# Fitting a nanobody to a mixed surface on RimM

The site on the bacterial ribosome maturation factor RimM poses a problem of mixed chemistry. Aromatic and aliphatic side chains from strands, loops and a helix lie close to lysines and a glutamate. A binder, here a nanobody, has to cover the nonpolar surface without stranding the charged groups beside it.

Target sequence: MAKKQIGKIVNFFGLKGQLKVSVTSSSASERFKPGKTILIADATGQEKEYKITSLMIKNDRILAIGIEGYDDINQIQSFIGKEIYQNVRAPKGAYFYDDLIGMNVIDATGKDLGVVDHIEKMPACEYLVIGKTLYIPFLQEKFIASVDKKTKKITLTQLGTEATK

Starting nanobody: EVQLVESGGGTVQPGGSLRLSCEVSGTILRIISMGWDRQAPGKQRELVATILSDGSTIYADSVKGRFAISRDKDKNTVYLEMNNLKPEDTAVYYCDVLATPRGTKPSVFSWGQGTQVTVSS

Folding the sequences together gives this model.
Amino acid sequence: MAKKQIGKIVNFFGLKGQLKVSVTSSSASERFKPGKTILIADATGQEKEYKITSLMIKNDRILAIGIEGYDDINQIQSFIGKEIYQNVRAPKGAYFYDDLIGMNVIDATGKDLGVVDHIEKMPACEYLVIGKTLYIPFLQEKFIASVDKKTKKITLTQLGTEATK
Amino acid sequence: EVQLVESGGGTVQPGGSLRLSCEVSGTILRIISMGWDRQAPGKQRELVATILSDGSTIYADSVKGRFAISRDKDKNTVYLEMNNLKPEDTAVYYCDVLATPRGTKPSVFSWGQGTQVTVSS
Repeated sequence: MAKKQIGKIVNFFGLKGQLKVSVTSSSASERFKPGKTILIADATGQEKEYKITSLMIKNDRILAIGIEGYDDINQIQSFIGKEIYQNVRAPKGAYFYDDLIGMNVIDATGKDLGVVDHIEKMPACEYLVIGKTLYIPFLQEKFIASVDKKTKKITLTQLGTEATK
Repeated sequence: EVQLVESGGGTVQPGGSLRLSCEVSGTILRIISMGWDRQAPGKQRELVATILSDGSTIYADSVKGRFAISRDKDKNTVYLEMNNLKPEDTAVYYCDVLATPRGTKPSVFSWGQGTQVTVSS
């Protein structure tokens, strides 16, 4: 498992102890889902676990969360400005999609297609988006031959290379 | 939208044969590939066979020599002839297509609802 920053508490929200959060990770609706556990450093710098009880999404960068046991604005003022972390595990053979952004994409012939700009979710699967115009289905073994985080390279299969044409 | 309709699944004894078919319809400008994936219980989907627009084929190592993919371009129909079936071939088989829709977009990958193939001893 790896600790990953998923947001920052920028203000309180309402009078019932909700926290306004600026999102710093993809998949925010899943990571901040009620029932999930997050890590916030206390005043001594010790990280403590907190359970999310509510989620309201304001837009793609801002959401509001409630924390179990903290339902009054006076209880949460010390949280303002704190970063939110989560212990996360990528499934076997999977990758955090944020880690793919900026990686170079190389087709089966060795041609550099550019870097991943973002990940777009579509009905069948997620797609790597390169240069705002090139979309590659991110399905390992079918379209993606390898992902090498050390060299920051994603290599396409023969079928993945056909998707570029 | 692209629609995929699989047929031909069923139950067969080891050593038997089945032929799967999949008709692909919708507003399609160009088909890049058609193929078959499968998913056994507790496993991830895996590629079984793919046929590209130029007629070239890609097979999983586990099915080479036993399965044959083919295509009827007039009907946008892809077939998978499965011979010498083994218990490990038991899975849901999904038709798939990579195509460019009319009016523009990037190529879009789709798969069907699946058809069950069971090889029982």

Every structure and effect reported here comes from a model's assessment of the interface, and none from measurement. Numbering is sequential along each chain, without an antibody scheme. The nanobody ends at position 121, so all higher numbers belong to the target. Each trial is compared with the baseline, the best design up to that point.

## The helix and its surroundings

Trial 1 combines R30->S in CDR1, T50->N in CDR2 and P106->D in CDR3. Binder R30 hydrogen-bonds to the backbone of target K165, T50 rests against the helix at L159, and P106 lies on the strand residue Y135. Predicted affinity falls, and the model cannot place the nanobody reliably. Shortening the arginine and putting polar groups against two largely nonpolar partners could each contribute.

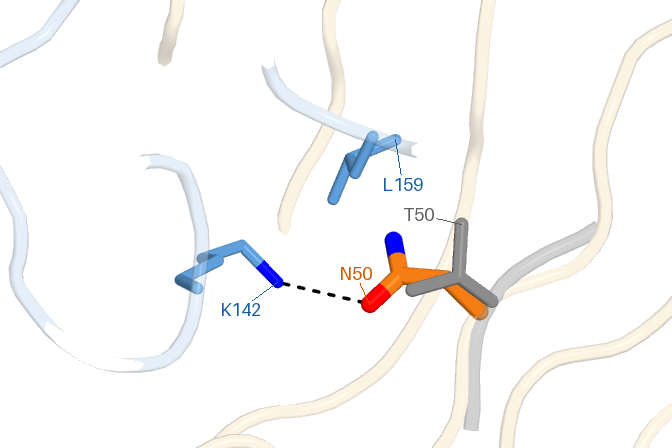
T50->N near target K142 and L159, with the old side chain gray, the new one orange and target residues blue. Dashes in these pictures mark polar contacts in a single prediction; the text goes by what most predictions agree on, which may be fewer bonds.

Trial 2 introduces L52->F and I58->F in CDR2, where the leucine meets target E162 and the isoleucine meets Q158. Predicted affinity falls sharply. No dependable pose emerges, but two rigid rings may be hard to seat against the helix.

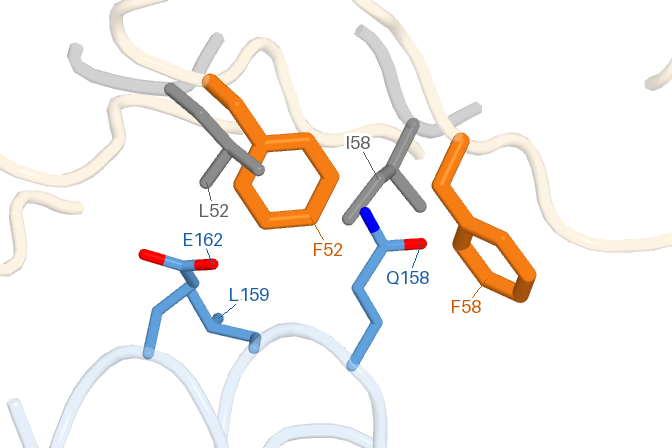
L52->F and I58->F beside target Q158, L159 and E162.

In trial 3, T50->W and L52->K replace the residues touching target L159 and E162, while S110->I alters a CDR3 residue with no lasting contact. Predicted affinity is essentially unchanged. W50 reaches both K142 and L159, and K52 hydrogen-bonds to Q158 while staying against E162. Binder S53 gains hydrogen bonds to E162 and L98 reaches F143, but W111 loses L139, and I110 remains unengaged. Gains and losses may cancel, and the baseline stands.

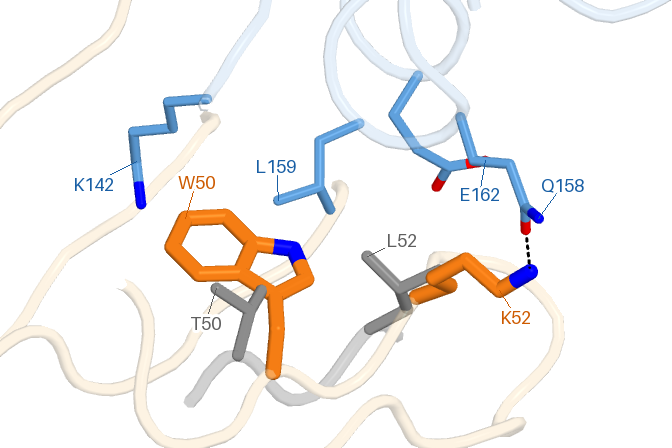
L52->K and T50->W with target K142, Q158, L159 and E162.

Trial 4 places I32->F in CDR1 alongside I58->L and P106->L. The original residues touch target E162, Q158 and Y135, respectively. The result is a fall in predicted affinity. F32 lies against K165 instead of E162, L58 only grazes Q158 and L159, and L106 keeps Y135. A looser hold on the helix is a plausible cause.

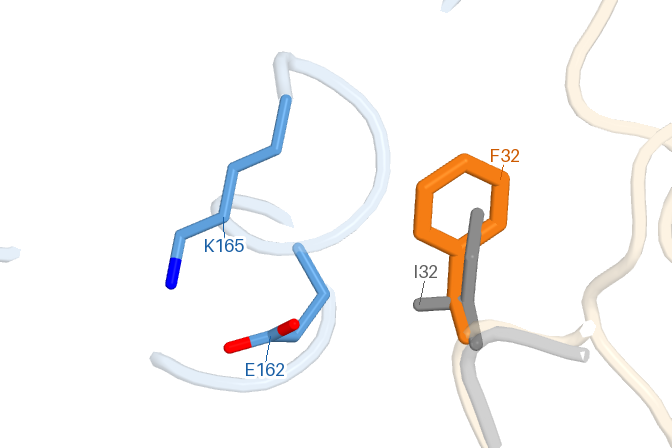
I32->F with target E162 and K165.

Trial 5 joins L52->F to the CDR3 mutations T100->I and P106->K. L52 contacts target E162 and P106 contacts Y135, whereas T100 has no regular partner. Predicted affinity falls, and the binding arrangement becomes uncertain. The ring at position 52, shared with trial 2, is a suspect, although it is not tested alone.

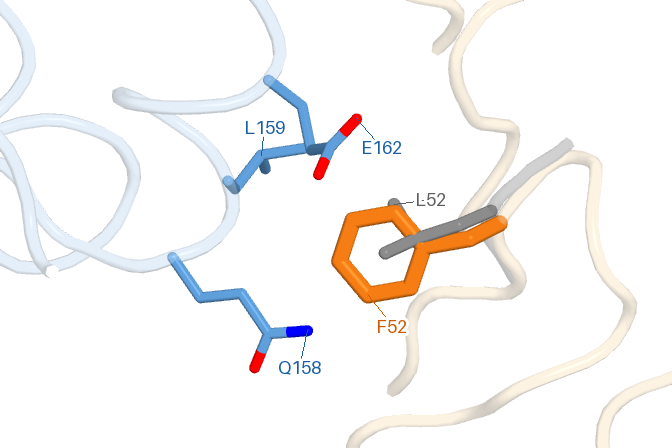
L52->F facing target Q158, L159 and E162.

## Around E162 and K142

Trial 6 makes R30->Y, I58->M and F109->M. R30 bonds to the target K165 backbone and I58 touches Q158. In CDR3, F109 sets its ring against L139, K142 and F143 while its backbone hydrogen-bonds to Y127. A large fall in predicted affinity follows, with no trustworthy pose. Flexible methionine may substitute poorly for a flat ring, though the other two mutations also disturb contacts.

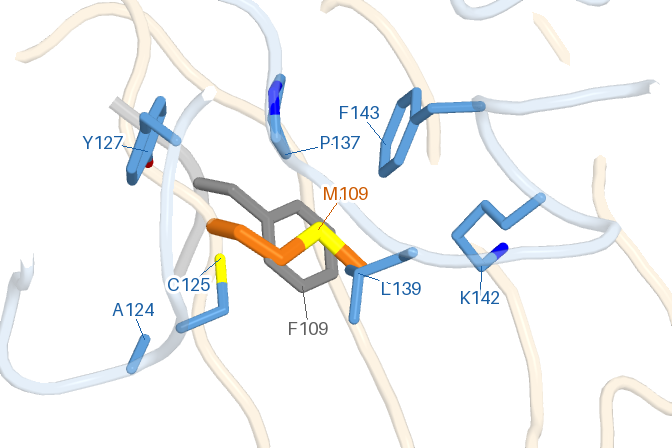
F109->M among target A124, C125, Y127, P137, L139, K142 and F143.

Trial 7 pairs I32->N with S107->A. Binder I32 leans on target E162, and S107 in CDR3 only brushes Y127 and A163. Predicted affinity rises, and both mutations enter the baseline. N32 stays against E162 and adds a hydrogen bond to its backbone, while A107 remains marginal. In CDR2, L52 now also covers Q158 and L159, and the S53 backbone bonds to E162. The amide probably suits this spot because it can satisfy an exposed backbone group, which isoleucine cannot, but the alanine's share is unresolved.

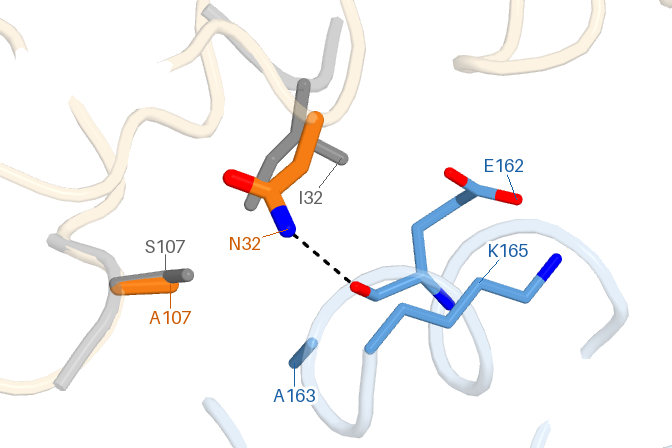
I32->N and S107->A with target E162, A163 and K165.

Trial 8 tests L52->F, S53->L and D96->S. L52 now spans target Q158, L159 and E162, S53 hydrogen-bonds to E162 through both backbone and side chain, and D96 in CDR3 forms a salt bridge with K142. Here predicted affinity falls. F52 keeps the same partners and S96 still hydrogen-bonds to K142, but L53 disengages. Binder N32 also loses its packing against E162, and I58 loses Q158. Removing the serine's polar hold on the glutamate is a likely cost.

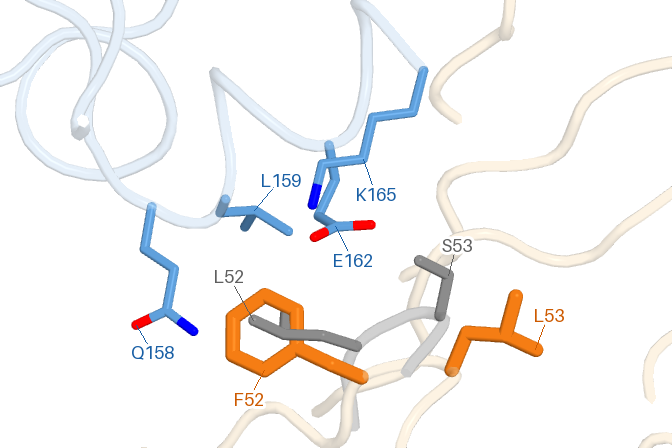
L52->F and S53->L with target Q158, L159, E162 and K165.

Trial 9 comprises S56->G in CDR2 with L98->D and G103->P in CDR3. S56 skims target Q158, L98 sits against E162 and A163, and G103 has no stable contact. Predicted affinity falls steeply, and the model finds no convincing placement. Aspartate would remove nonpolar cover and bring negative charge close to E162, while the glycine and proline changes could reshape the loops.

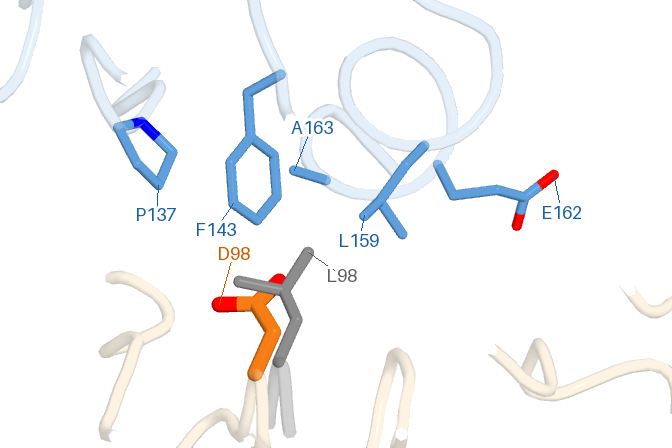
L98->D amid target P137, F143, L159, E162 and A163.

Trial 10 stays within CDR3, with D96->N, T100->I and K105->G. Only D96 has a steady partner, through its salt bridge with target K142. Predicted affinity rises, so all three are carried forward. N96 hydrogen-bonds to K142, I100 lightly touches K165, and G105 makes no regular contact. Binder N32 gains a bond to the K165 backbone, and framework W111 shifts from L139 to K142. A neutral partner may suffice at 96 because framework D37 offers the lysine another carboxylate. Serine also bonded there in trial 8, however, so that bond alone does not explain the gain.

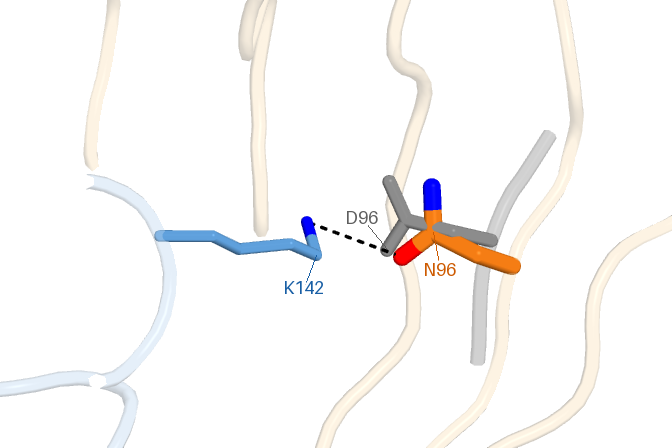
D96->N next to target K142.

## The patch around P137 and F143

Trial 11 applies L52->F, I58->F and F109->Y. L52 covers target Q158, L159 and E162, and I58 touches Q158. F109 contacts P137, L139, K142 and F143, with its backbone bonded to Y127. The fall in predicted affinity is large. F52 retains its partners, but F58 loses contact and Y109 gives up P137. Binder T50 also leaves L159, and W111 leaves K142. The added bulk may displace the nanobody, and since the CDR2 pair already fared poorly in trial 2, the tyrosine need not be responsible.

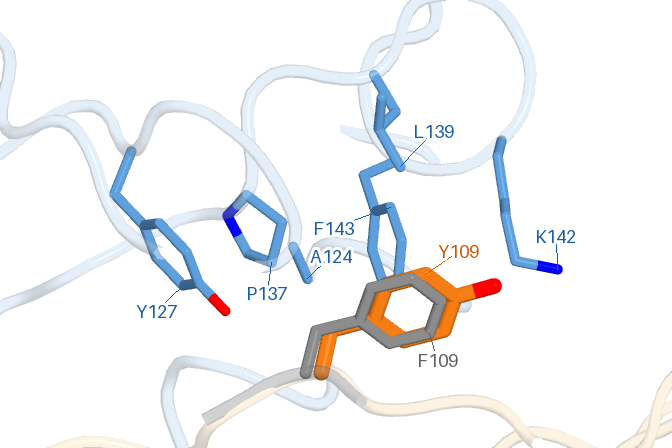
F109->Y with target A124, Y127, P137, L139, K142 and F143.

Trial 12 brings together S33->Y in CDR1, L52->Y and F109->L. S33 just reaches target L159, L52 lies along the helix, and F109 covers the patch from P137 to F143. Predicted affinity falls markedly. Y33 contacts F143 and L159, and Y52 keeps the leucine's partners. L109 preserves the Y127 bond but otherwise touches only A124 and F143. Binder S53 loses its bonds to E162, and N32 its bond to K165. The tyrosines may push these polar groups out of register while leucine underfills the patch.

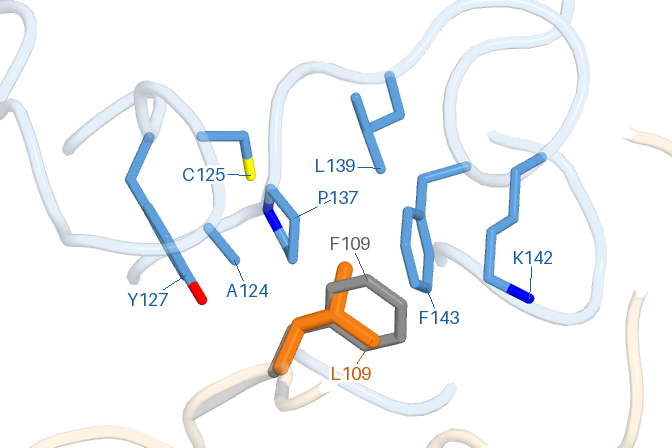
F109->L with target A124, C125, Y127, P137, L139, K142 and F143.

Trial 13 couples R30->K, at the bond to the target K165 backbone, with F109->N, at the ring touching P137, L139, K142 and F143. Predicted affinity falls. K30 preserves its hydrogen bond, and N109 keeps Y127, P137 and F143 but loses L139 and K142. Binder W111 moves from K142 to A124 and L139. Because both hydrogen bonds survive, reduced nonpolar coverage at 109 is the likelier explanation.

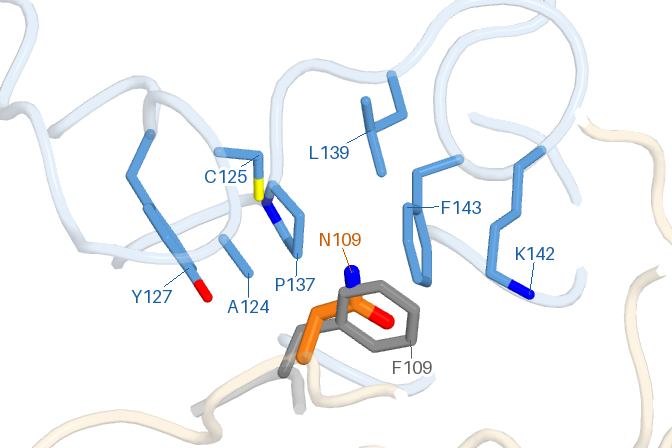
F109->N with target A124, C125, Y127, P137, L139, K142 and F143.

In trial 14, L98->R and F109->D put charges in place of the leucine against target E162 and A163 and the ring against the neighboring patch. Predicted affinity falls by a wide margin, leaving no reliable pose. Although E162 and K142 offer opposite charges nearby, pairing with them probably cannot repay the cost of removing water from charged groups in these nonpolar surroundings.

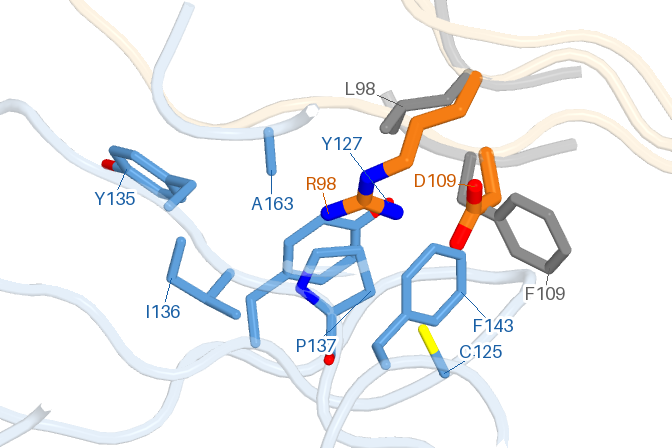
F109->D and L98->R, overlaid on the baseline pose, with target C125, Y127, Y135, I136, P137, F143 and A163.

## CDR3 along the strands

Trial 15 combines S33->A, P101->N and P106->K. S33 grazes target L159, P101 in CDR3 has no persistent contact, and P106 rests on Y135. Predicted affinity rises, and the three mutations join the baseline. K106 both lies against Y135 and hydrogen-bonds to it, A33 lightly touches L159 and E162, and N101 stays unengaged. Binder L98 gains P137 and A107 settles against Y135 and A163, though I58 loses Q158. Lysine offers tyrosine a hydrocarbon stem and a polar tip, and replacing two prolines may let the loop adjust. The same lysine accompanied a fall in trial 5, so any benefit appears to depend on context.

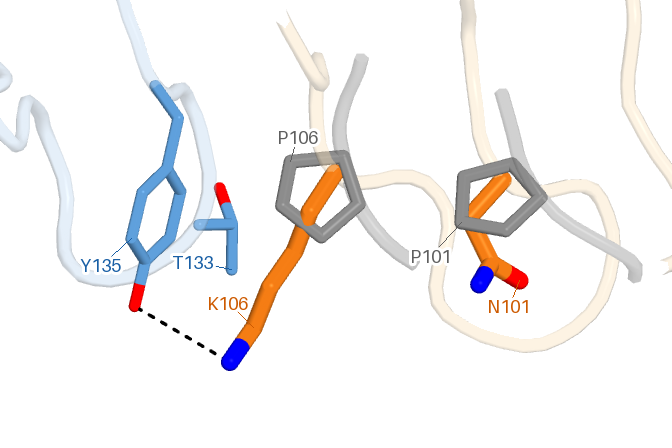
P106->K and P101->N with target T133 and Y135.

Trial 16 makes L98->W and F109->V. L98 now touches target P137, E162 and A163, while F109 covers A124, P137, L139, K142 and F143 and bonds to Y127. Predicted affinity falls heavily, and no pose can be trusted. Both replacements are hydrophobic, which suggests that shape matters too: tryptophan may crowd the helix while valine leaves a gap.

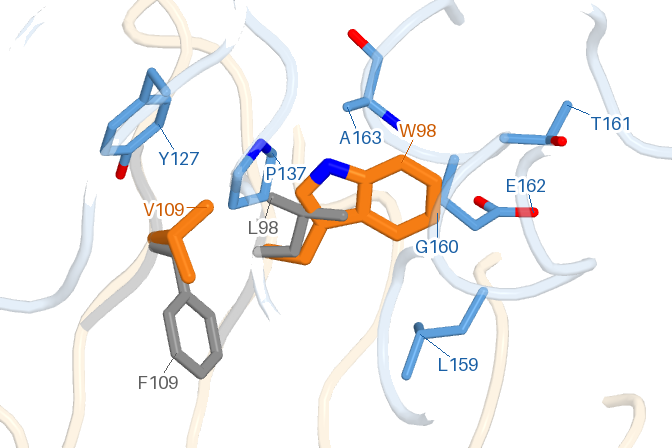
L98->W and F109->V, overlaid on the baseline pose, with target Y127, P137, L159, G160, T161, E162 and A163.

## The assembled interface

The best design overall comes from trial 15. It carries I32->N, S33->A, D96->N, T100->I, P101->N, K105->G, P106->K and S107->A. Its interface is modelled with confidence, and its predicted affinity is far above that of the starting nanobody.

Final nanobody: EVQLVESGGGTVQPGGSLRLSCEVSGTILRINAMGWDRQAPGKQRELVATILSDGSTIYADSVKGRFAISRDKDKNTVYLEMNNLKPEDTAVYYCNVLAINRGTGKAVFSWGQGTQVTVSS

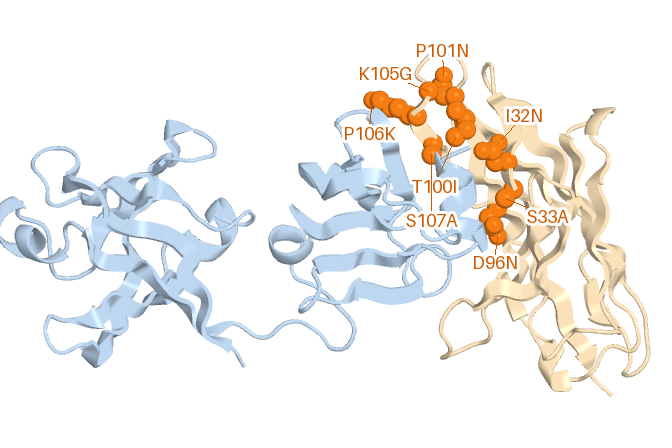
The whole final complex, with the target pale blue, the binder pale orange and side chains that differ from the start as orange spheres.

## What RimM asks of a binder

Because mutations always come in groups, preferences at single positions remain inferences. The predictions favor a nonpolar center, with binder F109 over target A124, P137, L139, K142 and F143, its backbone bonded to Y127, and L98 between P137 and the helix. Framework W111 adds cover on A124 and K142.

Around this center, they favor well-placed polar groups. Binder N32 and S53 hydrogen-bond to target E162, R30 reaches the K165 backbone, and D37 with neutral N96 serves K142. Modest side chains at T50 and L52 lie against the helix, while K106 and small A107 fit along Y135.

The predictions argue against aromatic rings at binder positions 52 and 58, charge or extra bulk at 98, and losing the serine at 53. They also discourage replacing F109, since every variant that does so has lower predicted affinity.